The target was a YbaK/aminoacyl-tRNA synthetase-associated domain-containing protein from Chromobacterium: MDPAQGAPTFVIDADGKLYALILSAARGHIDFEKLAQVLGVDSANLASRQKAESATGIAIGAMPLIGLDMPYILDAALLRQEHVYGGTGCFNTTAKVSPAELIDANQIKLFYE

The starting design was a 79-residue minibinder: SSFDFREFVENFVEQIEEEMEKKDEETKKEVEKMKEEYFEELLKKYDEIGDSDENLQDVLILTALAHLVHALIMEILRQ

The binder laid its third helix across the target, from Leu46, Arg49 and Ile60, over Pro8 and Phe10, to Tyr85, Thr94 and Lys96. Its N-terminal segment and first helix met the target's loops around Gly61 and Asn92. All structures and binding effects here came from computation, not experiment.

The first variant changed phenylalanine 12 to tyrosine, where the first helix rested on target Asn92. Next to the parent sequence, the best design so far, it was predicted to bind far worse. Tyr12 made no steady contact and the binder shifted, suggesting that the added hydroxyl was poorly accommodated.

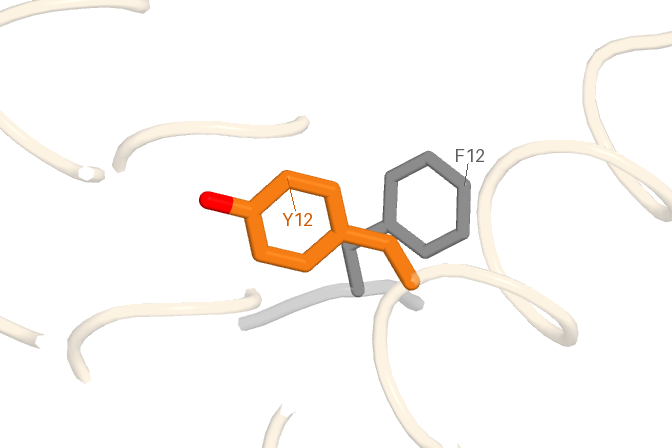
Phenylalanine 12 to tyrosine, with the old binder laid onto the new pose, the old side chain gray, the new one orange, and no target residue (otherwise blue) close enough to draw. Only one of the repeated predictions is pictured each time, with dashes for its possible hydrogen bonds; only those that persist from model to model count as bonds in the text.

Aspartate 4 to serine altered a loop residue with no steady target contact. It brought essentially no change in predicted binding and was not kept. Ser4 also stayed clear of the target.

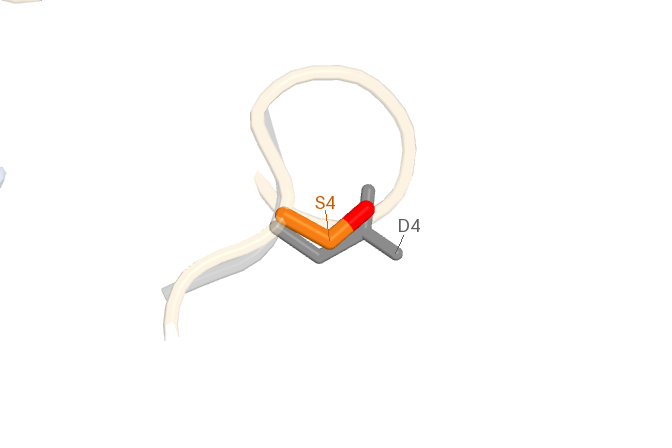
Aspartate 4 to serine, with no target residue near enough to draw.

Phenylalanine 3 to tyrosine, tyrosine 38 to phenylalanine and glutamine 57 to leucine came together. Phe3 had touched target Ile60, Gly61 and Phe91, and Tyr38 target Met1, while Gln57 hydrogen-bonded to the target's Ile30 backbone. Modelled binding worsened. Both aromatics kept their partners, but leucine could not make the hydrogen bond, a plausible cost.

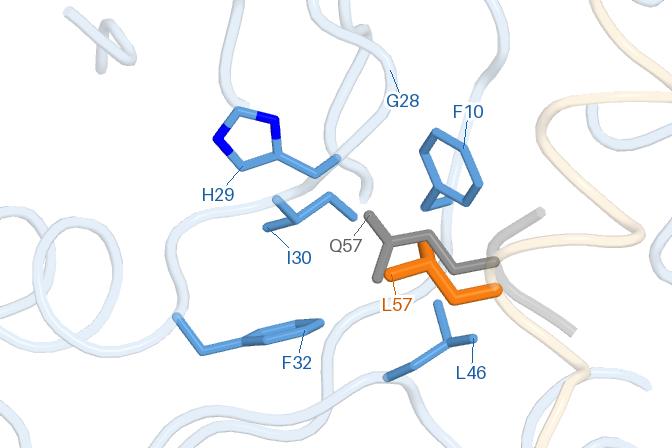
Glutamine 57 to leucine, near target Phe10, His29 and Ile30.

Alanine 64 to glycine removed a methyl group that sat against target Pro8. This variant was predicted to bind better and became the parent sequence. Gly64 only grazed the target, but binder Ile61 reached target Phe10 and binder His67 bonded to the target's Gly61 backbone. Glycine usually destabilizes a helix, yet here it probably let the helix settle closer.

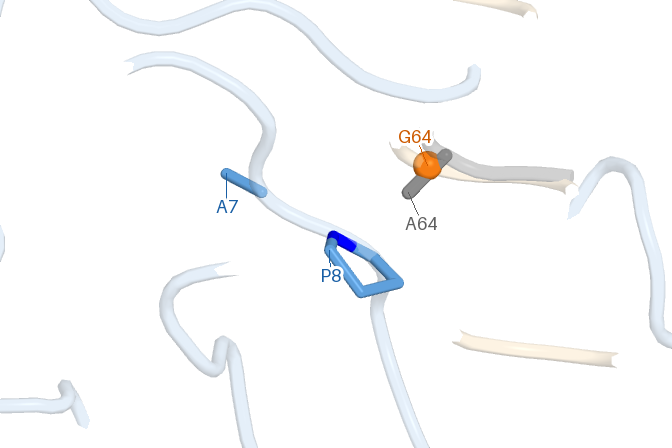
Alanine 64 to glycine, beside target Ala7 and Pro8.

Leucine 56 to tyrosine and glutamine 57 to tyrosine were combined with glycine 64 to alanine. Leu56 had lain against target Leu46, Arg49 and Ile60, beside Gln57 and its backbone bond. The prediction was a far worse binder. Tyr57 bonded to the backbone of target Arg27 and His29 instead of Ile30, and Ala64 met target Pro8 again. The added bulk may have propped the helix away.

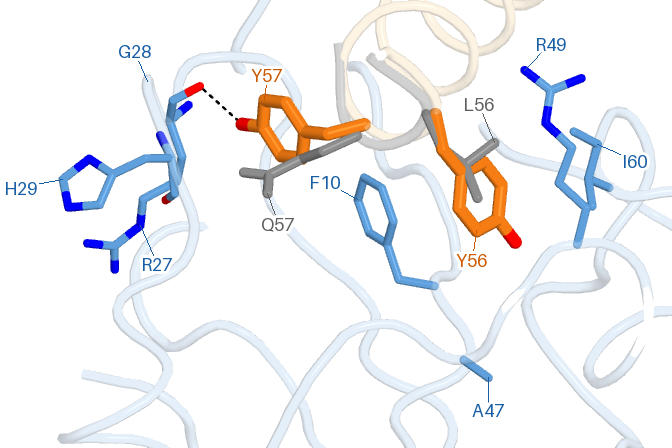
Leucine 56 to tyrosine and glutamine 57 to tyrosine, near target Phe10, His29, Arg49 and Ile60.

Next came phenylalanine 12 to arginine, glutamine 57 to asparagine and alanine 71 to leucine, at contacts with target Asn92, Ile30 and Tyr85, respectively. Predicted binding fell sharply. No reliable binding arrangement emerged, so contacts could not explain the loss.

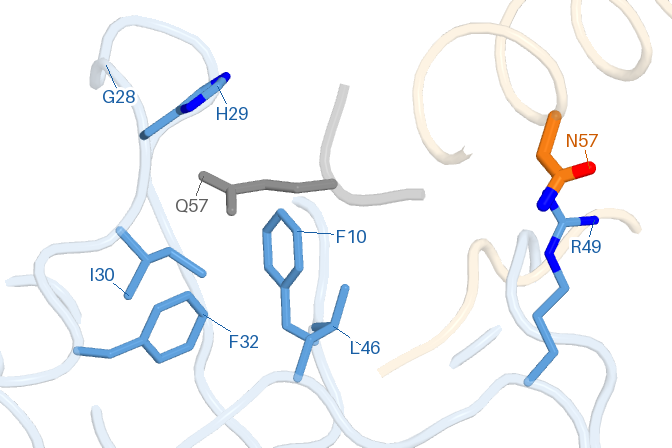
Glutamine 57 to asparagine, laid onto the earlier pose near target Phe10, His29 and Ile30.

Leucine 56 to tyrosine and glutamine 57 to tyrosine returned with histidine 67 to arginine. His67 had lain on target Gly86 and Gly87, hydrogen-bonding to Gly61 and Thr94. The variant was expected to bind worse than the parent sequence. Arg67 added backbone bonds to target Cys90 and Thr93, but these apparently did not offset the lost bond to Ile30 and weaker packing around target Ile60 and Gly61.

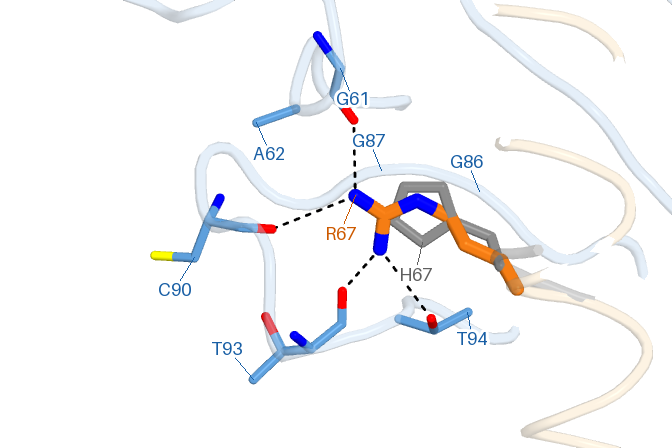
Histidine 67 to arginine, among target Gly61, Cys90, Thr93 and Thr94.

Phenylalanine 8 to lysine, phenylalanine 12 to leucine, glutamine 57 to histidine and valine 69 to lysine altered contacts with target Phe91, Asn92, Ile30 and Met1, respectively. The result was a far worse predicted binder. The complex had no dependable pose, leaving the cause unresolved.

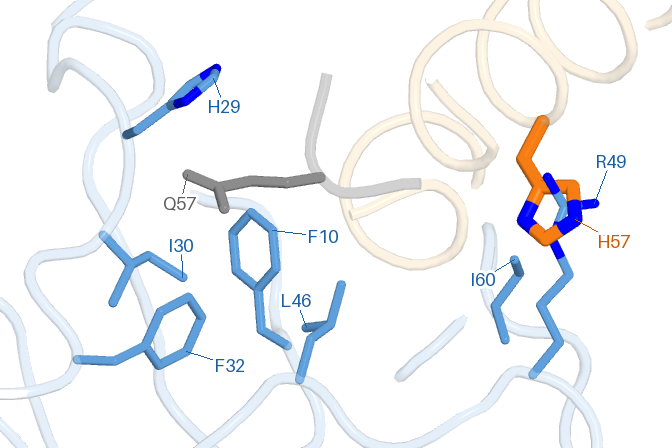
Glutamine 57 to histidine, laid onto the earlier pose near target His29 and Ile30.

Glutamine 57 to glutamate, leucine 60 to methionine, threonine 63 to isoleucine and leucine 72 to lysine all fell in the third helix. The old residues had touched target Ile30, Phe10, Gly61 and Met1, respectively. Computed binding improved, and all four were carried forward. Glu57 preserved the backbone bond, Met60 still covered target Phe10 and Ile60, and Ile63 added nonpolar contact with Ile60. Lys72 hydrogen-bonded to target Gln5 and Tyr85. Any of them could have contributed.

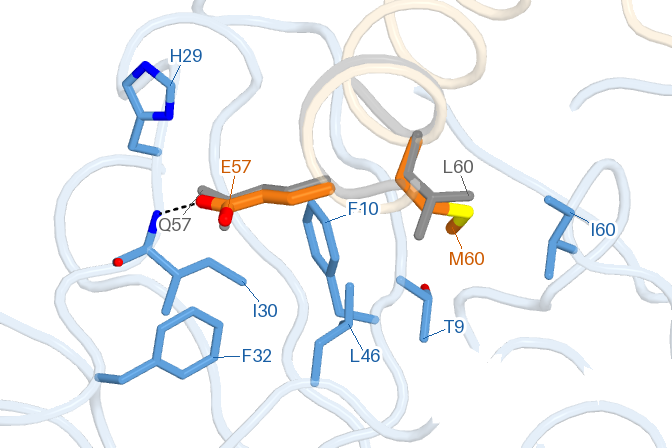
Glutamine 57 to glutamate and leucine 60 to methionine, near target Phe10, Ile30 and Ile60.

Histidine 67 to asparagine shortened the residue bonded to target Gly61, Thr93 and Thr94. The variant was predicted to bind about as well as the parent sequence, which stayed in place. Asn67 kept only the bonds to Thr94, suggesting that the others were dispensable.

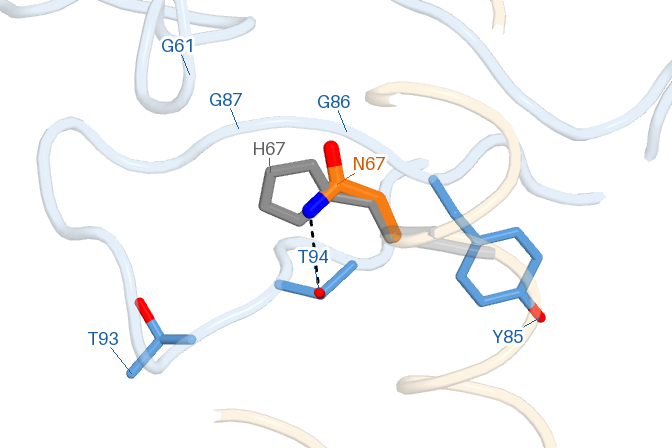
Histidine 67 to asparagine, near target Gly61, Gly86 and Thr94.

Glutamate 57 to arginine, isoleucine 61 to aspartate and glutamate 75 to serine followed. Glu57 had bonded to target Ile30, Ile61 had covered target Phe10, Ala25 and Gly28, and Glu75 had formed a salt bridge with target Lys96. This gave a worse binder in the model. Arg57 bonded to Gly28 instead, Asp61 touched only Ala25, and Ser75 lost steady contact. A carboxylate probably suited that nonpolar patch poorly.

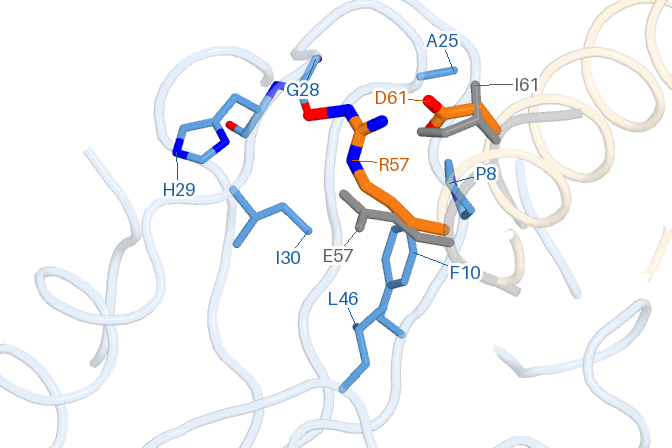
Glutamate 57 to arginine and isoleucine 61 to aspartate, near target Phe10, Ala25 and Gly28.

Glutamate 57 to aspartate and isoleucine 61 to arginine were joined by leucine 68 to threonine. Leu68 had nestled among target Met1, Pro3, Gln5, Gly6 and Tyr85. Predicted binding worsened greatly. Asp57 bonded to target His29 rather than Ile30, Arg61 left target Phe10, and Thr68 lost Pro3 and Gln5. New hydrogen bonds seemed a poor trade for nonpolar packing.

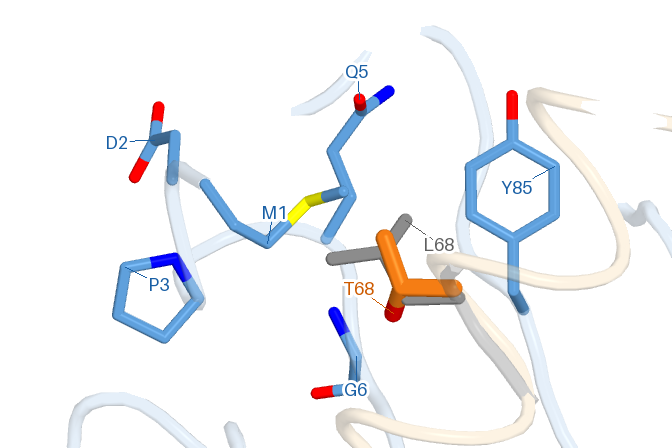
Leucine 68 to threonine, among target Met1, Pro3, Gly6 and Tyr85.

Leucine 56 to valine, aspartate 58 to leucine and methionine 60 to histidine came next. Leu56 and Met60 had shared target Ile60, while Asp58 only brushed target Gly28. The variant was computed to bind worse than the parent sequence. Leu58 gained nothing, and neither Val56 nor His60 touched Ile60, which likely weakened the hydrophobic contact.

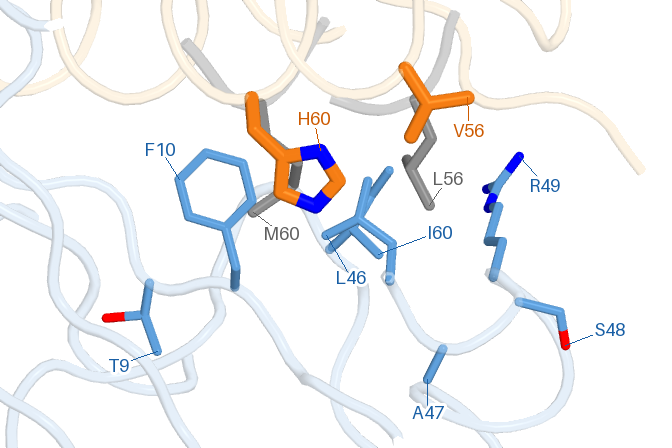
Leucine 56 to valine and methionine 60 to histidine, near target Phe10, Leu46 and Ile60.

Aspartate 53 to serine, glutamate 57 to leucine, methionine 60 to arginine and glutamate 75 to leucine altered a faint contact with target Arg49 and firmer ones with Ile30, Ile60 and Lys96, respectively. The model indicated a far worse binder. All four contacts faded or lost their polar bond, and Arg60 put a charge beside target Phe10, probably adding to the cost.

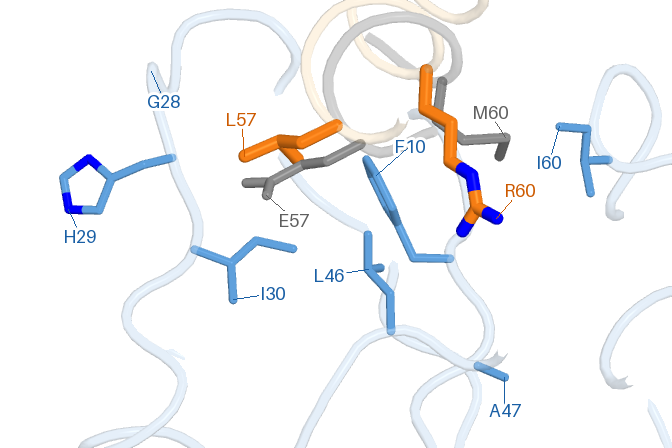
Glutamate 57 to leucine and methionine 60 to arginine, near target Phe10, Ile30 and Ile60.

Phenylalanine 3 to leucine, phenylalanine 8 to asparagine, glutamine 15 to valine and histidine 67 to tyrosine were made together. Both phenylalanines had touched target Gly61 and Phe91, while Gln15 and His67 bonded to target Asn92 and Thr94, respectively. Predicted binding held, and the parent sequence stayed. Asn8 bonded to the Gly61 backbone and Tyr67 reached target Tyr85, perhaps balancing the lost bonds to Asn92 and Thr94.

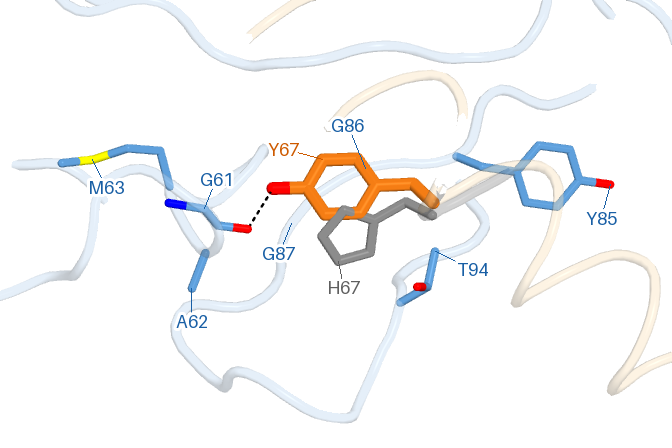
Histidine 67 to tyrosine, among target Gly61, Tyr85 and Thr94.

Aspartate 51 to glutamate, histidine 67 to arginine and leucine 68 to isoleucine changed residues contacting target Arg49, Thr94 and Tyr85, respectively. The variant was expected to bind worse. Arg67 again added a backbone bond, but Glu51 lost the salt bridge to Arg49 and Ile68 lost Tyr85, possibly because of its branched shape.

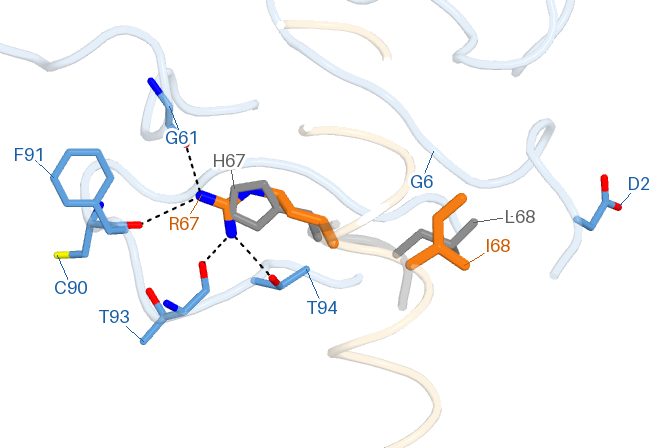
Histidine 67 to arginine and leucine 68 to isoleucine, near target Gly6, Cys90 and Thr94.

Aspartate 51 to tryptophan, glycine 64 to asparagine, histidine 67 to leucine and alanine 71 to serine altered positions facing target Arg49, Pro8, Thr94 and Tyr85, respectively. The prediction was a far worse binder. Trp51 and Ser71 kept contact and Asn64 added backbone bonds, but Leu67 hardly reached the target. A side chain at 64 may again have held the helix off.

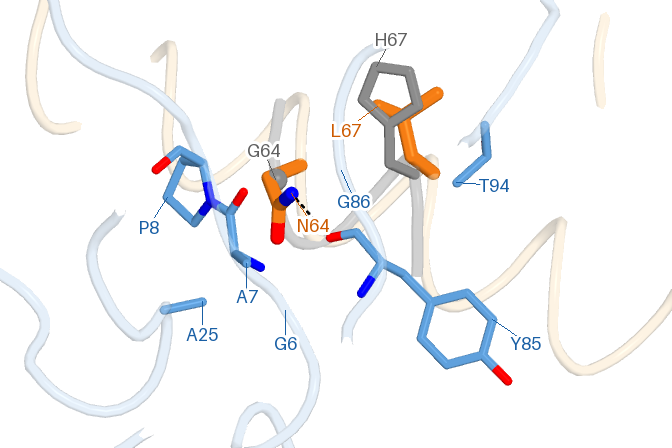
Glycine 64 to asparagine and histidine 67 to leucine, near target Ala7, Pro8, Tyr85 and Thr94.

Serine 2 to glutamate and tyrosine 46 to asparagine, both at positions without steady contacts, accompanied alanine 71 to glycine, which had touched target Tyr85 and Thr94. Modelled binding improved, and this became the parent sequence. The backbone of binder Ser1 and Glu2 bonded to target Arg49, which lost its bridge to binder Asp51, and Asn46 made no contact. Gly71 may have let binder Glu75 settle onto Tyr85, though no replacement was tested alone.

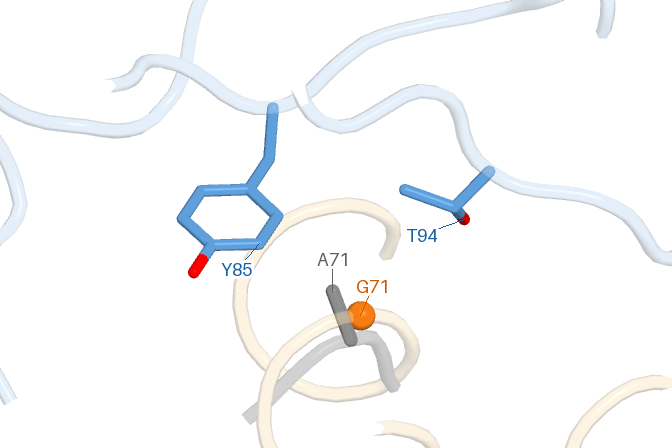
Alanine 71 to glycine, beside target Tyr85 and Thr94.

Phenylalanine 3 to tryptophan, phenylalanine 12 to valine, leucine 68 to tyrosine and glycine 71 to aspartate changed residues facing target Arg49, Asn92, Pro3 and Tyr85, respectively. The variant was predicted to bind far worse than the parent sequence. Val12 still touched Asn92, but the N-terminus let go of Arg49, Tyr68 lost Pro3, and Asp71 pressed on Tyr85. Crowding was a plausible cause.

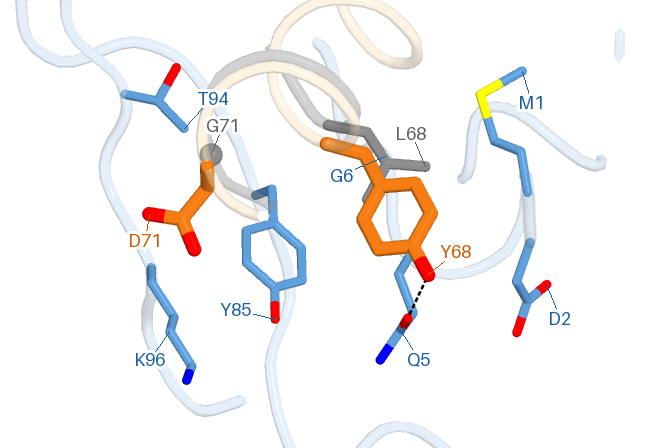
Leucine 68 to tyrosine and glycine 71 to aspartate, near target Met1, Gln5 and Tyr85.

The best design, confidently modelled and predicted to bind far better than the start, combined glycine 64, the four later replacements at 57, 60, 63 and 72, and those at 2, 46 and 71: SEFDFREFVENFVEQIEEEMEKKDEETKKEVEKMKEEYFEELLKKNDEIGDSDENLEDVMILIGLAHLVHGKIMEILRQ

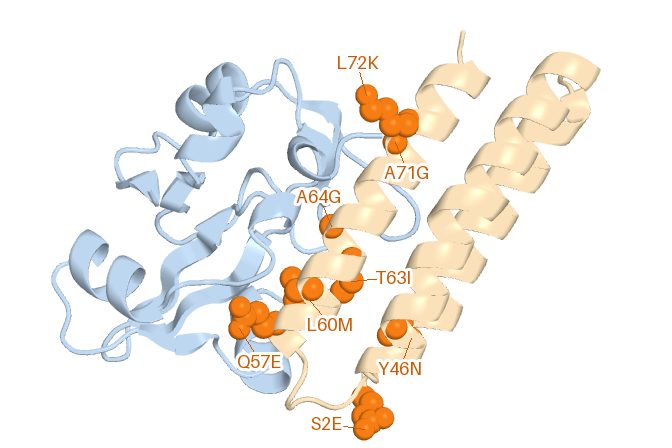
The final complex, with the target pale blue, the binder pale orange and side chains differing from the start as orange spheres.

The predictions favored a third helix lying close against this target, with glycine at binder position 64 and probably at 71. They favored aliphatic side chains at 56, 60, 61 and 63 over the target's Phe10, Leu46 and Ile60, and leucine at 68 against its N-terminus and Tyr85. The preferred polar groups were glutamate or glutamine at 57 for the target's Ile30 backbone, lysine at 72 for Gln5, and glutamate at 75 for Lys96. Position 67 accepted histidine, asparagine or, in combination, tyrosine. Phe12 was best left alone, since every variant replacing it fared far worse. The models disfavored bulk at 64 and 71, charges over the Phe10 patch, and hydrogen bonds gained at the expense of packing, although most of these lessons rested on combined replacements.